A nanobody against a DUF4907 domain-containing protein

An isoleucine in a target loop offers a binder both a greasy side chain to lean on and a backbone to hydrogen-bond with. Nearby, strands present a phenylalanine and a lysine, and a helix adds a methionine. The target is a DUF4907 domain-containing protein from Chitinophagaceae, possibly shown as just one domain. All structures and binding effects here are predicted by computation, not measured in a laboratory.

Target sequence: MIFAVTQYYKHSNNNIVLNTRLTKSGWGYDIYVKGKLFITQDNIPSIIGNKAFKTEEDAKKIGNLMVLKMKQNQIPNITEQELDSCNITR

Starting nanobody: DVQLVESGGGSVQAGGSLRLSCAASGRTVDDLTIAWFRQAPGKEREFVVAIAPELGLTSYADSVKGRFTISVDNAKDTVYLQMNSLKPEDTAVYYCAASGLLSIKEEDFDYWGLGTQVTVSS

Numbering runs sequentially along each chain, not by an antibody scheme. The isoleucine is I75, the phenylalanine F38, the lysine K36 and the methionine M70. Every swap is in the binder, and each variant is built on and compared with the best design so far.

1. L57T replaces a CDR2 leucine that rests against the target's M70, N73, Q74 and I75. What happens to predicted binding is that it drops sharply. The variant has no reliable modelled position on the target. Threonine is shorter and more polar, and probably cannot cover this patch.

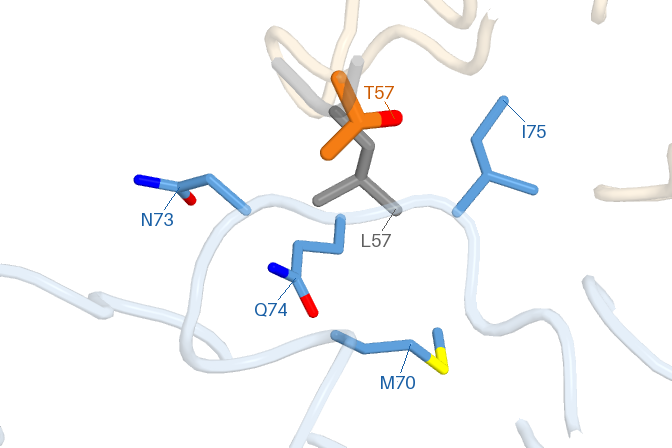
L57T near M70, N73, Q74 and I75, with the old side chain gray, the new one orange and target residues blue. These views use one predicted model apiece and draw its polar contacts as dashes; only those that persist from model to model count as bonds in the text.

2. L57K/L102F/I104S changes that leucine and two CDR3 residues: L102, which contacts the target's I39, M70, I75 and P76, and I104, which contacts its I75 and N77. The predicted outcome is a large loss of binding, with no dependable placement. Added charge, added bulk and lost hydrophobic surface could each contribute, but their effects cannot be separated.

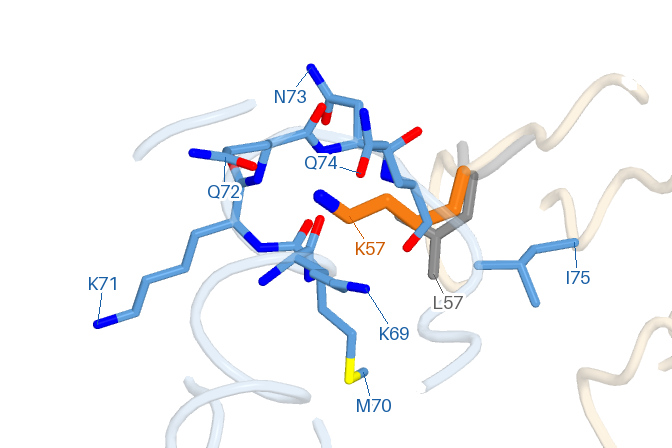
L57K near target residues K69 to I75, with the variant laid onto the earlier design's pose.

3. L102R alone puts arginine where leucine meets the target's I39, M70, I75 and P76. Binding after the swap is predicted to be much weaker, and the binding geometry becomes uncertain. These neighbors are all nonpolar, so they likely offer a charged group little in return for the water it must shed.

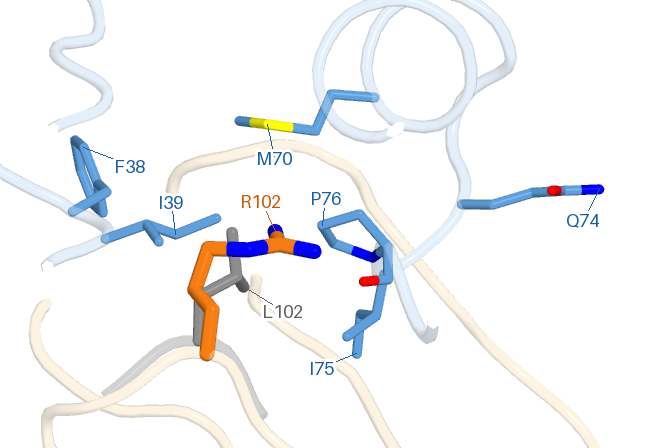
L102R near F38, I39, M70, I75 and P76, with the variant laid onto the earlier design's pose.

4. E54N removes a CDR2 glutamate that forms a salt bridge with the target's K36 and lies against F38. The variant's predicted grip loosens, and its contacts cannot be assigned with confidence. Asparagine is neutral and shorter, so losing the charge pair is a plausible cause.

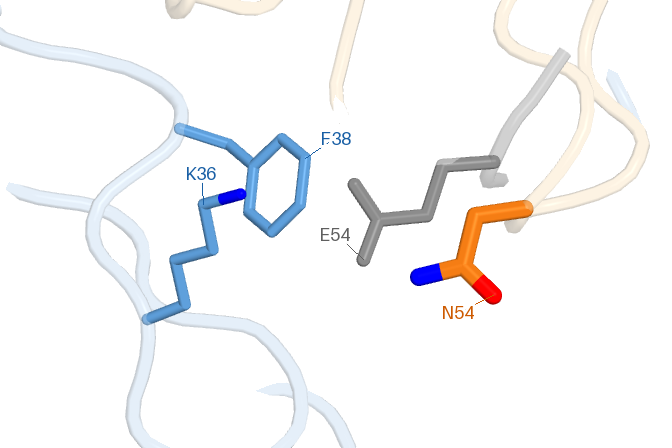
E54N beside the target's K36 and F38.

5. K105L changes a CDR3 lysine that has no lasting contact with the target. Predicted binding stays put. The leucine grazes the target's N77, and binder L102 gains contact and a backbone hydrogen bond with F38, while binder L57 loses touch with I75. These shifts may offset one another, and the swap is not kept.

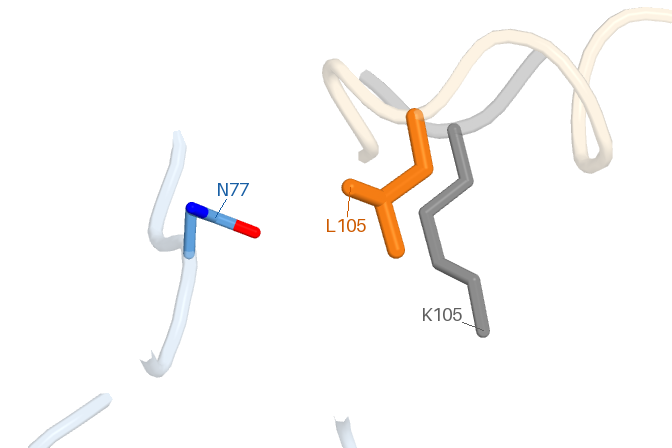
K105L beside the target's N77.

6. S103N enlarges a CDR3 serine that only brushes the target's I75. The outcome is a predicted loss of binding, with no trustworthy arrangement of the pair. So faint a contact does not explain the loss, though serine may help shape the loop between binder L102 and I104.

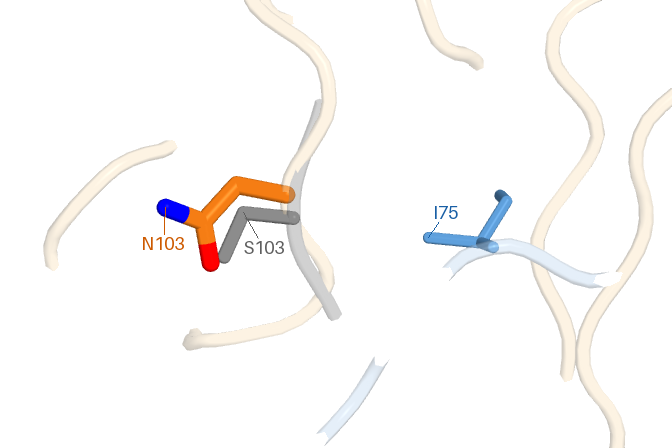
S103N beside the target's I75.

7. A50V/I51Y/I104Q alters two CDR2 residues that lightly touch the target's I75, along with the isoleucine that meets I75 and N77. Predicted binding is much weaker, and the nanobody cannot be placed reliably. Crowding in CDR2 or added polarity in CDR3 might be responsible, but no swap can be singled out.

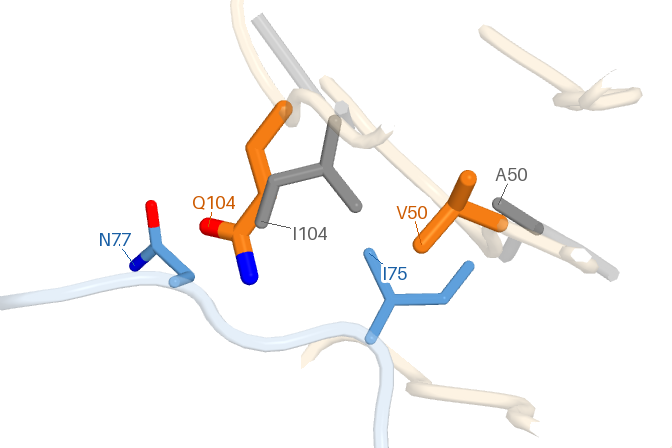
I104Q and A50V near the target's I75 and N77, with the variant laid onto the earlier design's pose.

8. L55W puts tryptophan in place of a CDR2 leucine nestled against the target's V33 and F38. The modelled grip loosens, and the docking becomes doubtful. Both side chains are hydrophobic, which suggests that the large, rigid ring is a poorer fit in shape.

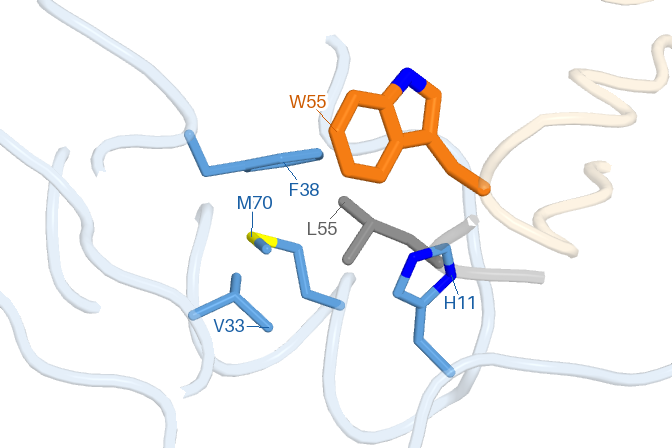
L55W near the target's H11, V33, F38 and M70.

9. T58I changes a CDR2 threonine whose backbone hydrogen-bonds to the backbones of the target's N73 and I75. Predicted binding holds level. The bond to N73 remains, although the one to I75 drops out. A residue that works through its main chain can plausibly tolerate another branched side chain. Threonine stays.

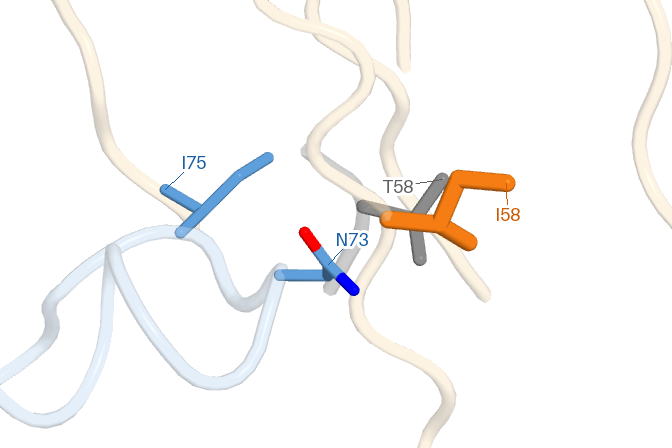
T58I beside the target's N73 and I75.

10. S59N replaces a CDR2 serine that sits against the target's I75. The predicted outcome is a large gain in binding. Asparagine hydrogen-bonds to the I75 backbone. Elsewhere in the binder, A52 now contacts I75, L101 contacts F38, and L102 makes a backbone hydrogen bond with F38. The amide probably reaches a partner that serine cannot, helping both loops settle. This variant becomes the best design so far.

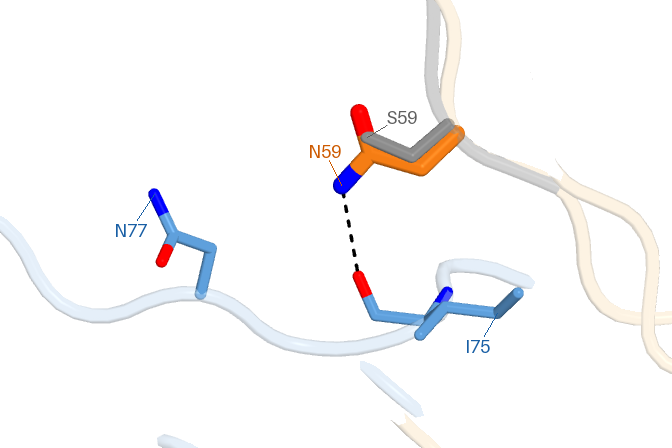
S59N beside the target's I75 and N77.

11. D108E lengthens a CDR3 aspartate that makes no consistent contact with the target. Binding after the swap is predicted to be stronger. Glutamate also stays clear of the target, but binder L101 gains contact with the target's L37, hinting at an indirect effect on loop shape. D108E is carried forward alongside S59N.

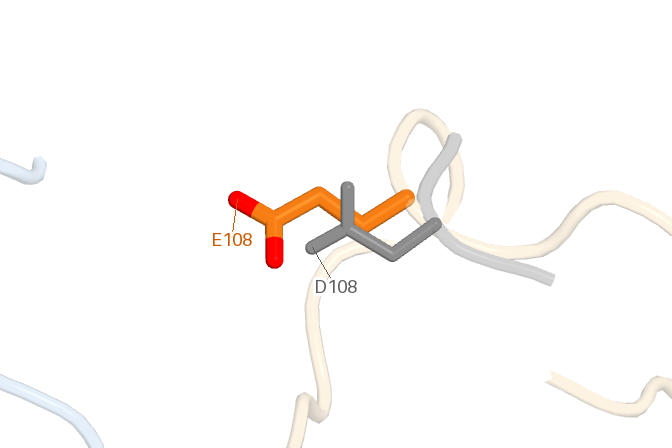
D108E, with no target residue close enough to be drawn.

12. F109Y adds a hydroxyl to a CDR3 phenylalanine that has no regular contact with the target. The variant's predicted grip loosens greatly, and no convincing complex emerges. Target contacts do not explain this result, and the swap is set aside.

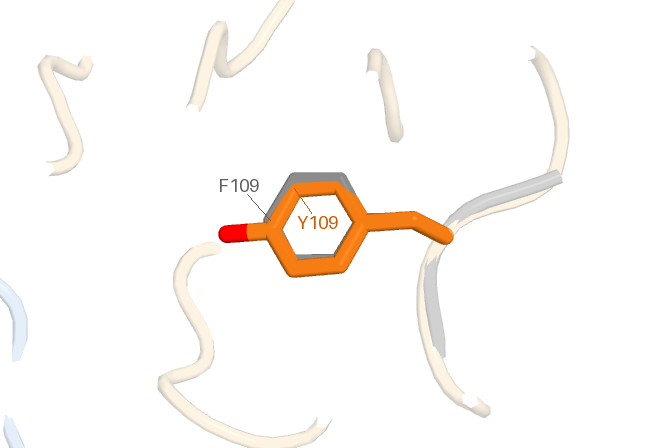
F109Y, with the variant laid onto the earlier design's pose and no target residue close enough to be drawn.

13. G56A adds a methyl group to a CDR2 glycine that skims the target's N73. Predicted binding stays where it was. Alanine touches N73 just as lightly, so the methyl seems to be accommodated without adding anything useful. Glycine is retained.

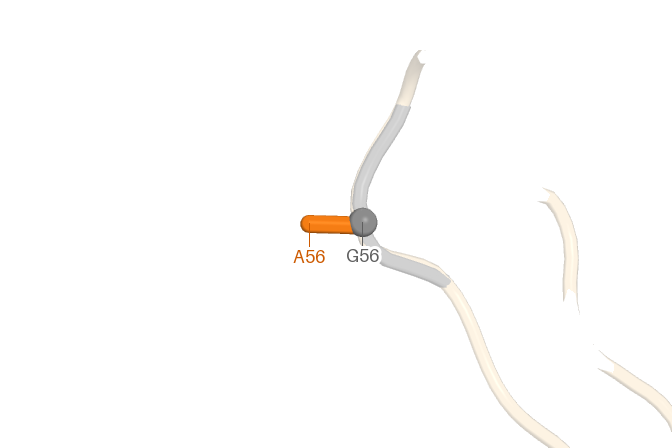
G56A, with no target residue close enough to be drawn.

14. A52R/G100M/F109Y changes a CDR2 alanine that contacts the target's I75 and two CDR3 residues that have no stable target contact. The outcome is a predicted gain in binding. R52 lies against the target's F38, despite approaching the like charge of K36. M100 brushes L37, and Y109 remains off the interface. Binder E54 regains contact with F38, while I104 loses contact with I75. Fuller coverage of F38 may help, but no single swap can take the credit. F109Y was very costly alone, so its effect appears to depend on its neighbors. All three swaps enter the best design so far.

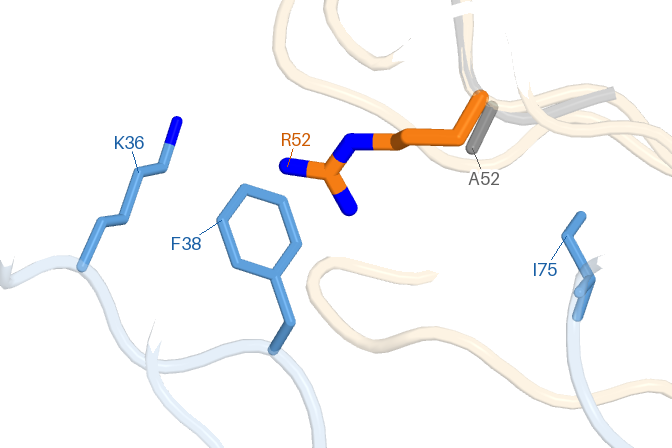
A52R near the target's K36, F38 and I75.

15. I104Y replaces the CDR3 isoleucine, which now rests only on the target's N77. Binding after the swap is predicted to be much weaker. Yet tyrosine keeps that contact and adds a hydrogen bond to N77, so the contacts do not account for the loss. The ring may be awkward to accommodate here, and a new hydrogen bond is no guarantee of improvement.

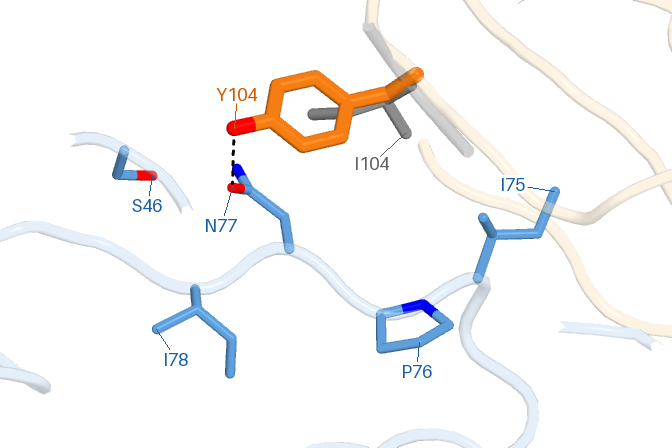
I104Y near the target's S46, I75, P76, N77 and I78.

16. L57F puts an aromatic ring where leucine meets the target's M70, N73, Q74 and I75. The predicted grip neither tightens nor loosens. Phenylalanine keeps these contacts except I75, while binder L101 loses L37 and binder L102 loses M70. Taken with L57T, this suggests that the position needs a sizable nonpolar side chain but gains nothing from extra bulk. Leucine stays.

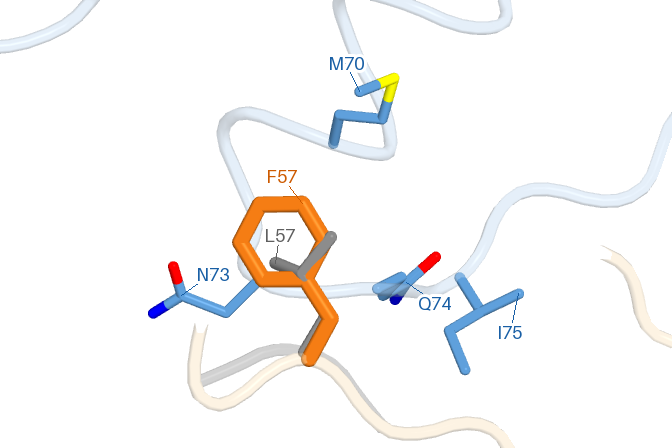
L57F beside the target's M70, N73, Q74 and I75.

17. D31Q neutralizes a CDR1 aspartate that began in a salt bridge with the target's K36 but now only grazes it. Predicted binding is essentially unchanged. Glutamine makes no lasting target contact, and the aspartate probably had little left to contribute. The swap is not kept.

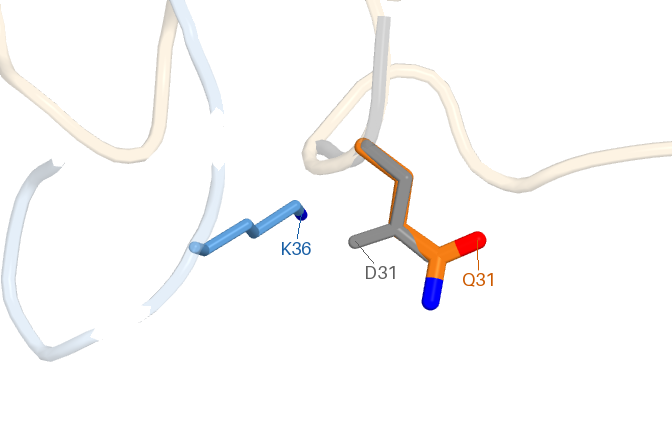
D31Q near the target's K36.

The best design overall is variant 14, carrying A52R/S59N/G100M/D108E/F109Y. It is predicted to bind far better than the starting nanobody, and its interface is modelled with confidence.

Final nanobody: DVQLVESGGGSVQAGGSLRLSCAASGRTVDDLTIAWFRQAPGKEREFVVAIRPELGLTNYADSVKGRFTISVDNAKDTVYLQMNSLKPEDTAVYYCAASMLLSIKEEEYDYWGLGTQVTVSS

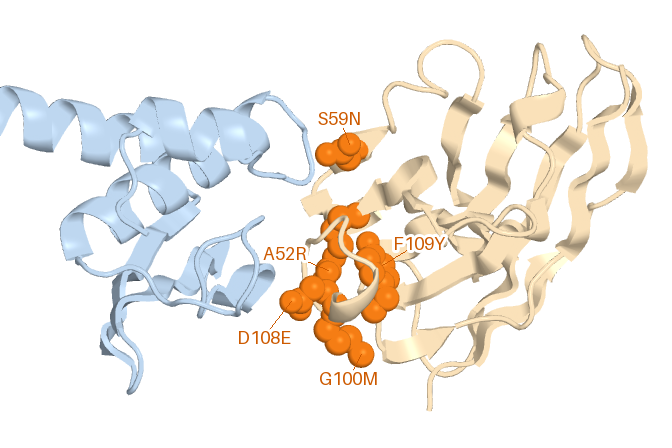
The whole final complex, with the target pale blue, the binder pale orange and side chains that differ from the start as orange spheres.

The predictions favor a binder that combines hydrophobic coverage with hydrogen bonds to the target's backbone. At the target loop, they favor asparagine at binder position 59 bonding to I75, the main chain of position 58 pairing with N73 and I75, leucine or phenylalanine at 57, and isoleucine at 104 against N77. Binder L102 bridges the regions, touching I39, M70 and I75 and bonding to the F38 backbone. Around the target's F38, the favored arrangement has binder leucines at 55 and 101 and a glutamate at 54 paired with K36. R52 joins them, though its own contribution is untested.

The predictions argue against a short polar residue at binder position 57, arginine at 102, large rings at 55 or 104, and asparagine at 54 or 103. Positions 31, 56, 58 and 105 tolerate the swaps tried without benefit. Positions 108 and 109 appear to matter without touching the target, so swaps there are best judged together with the rest of the design.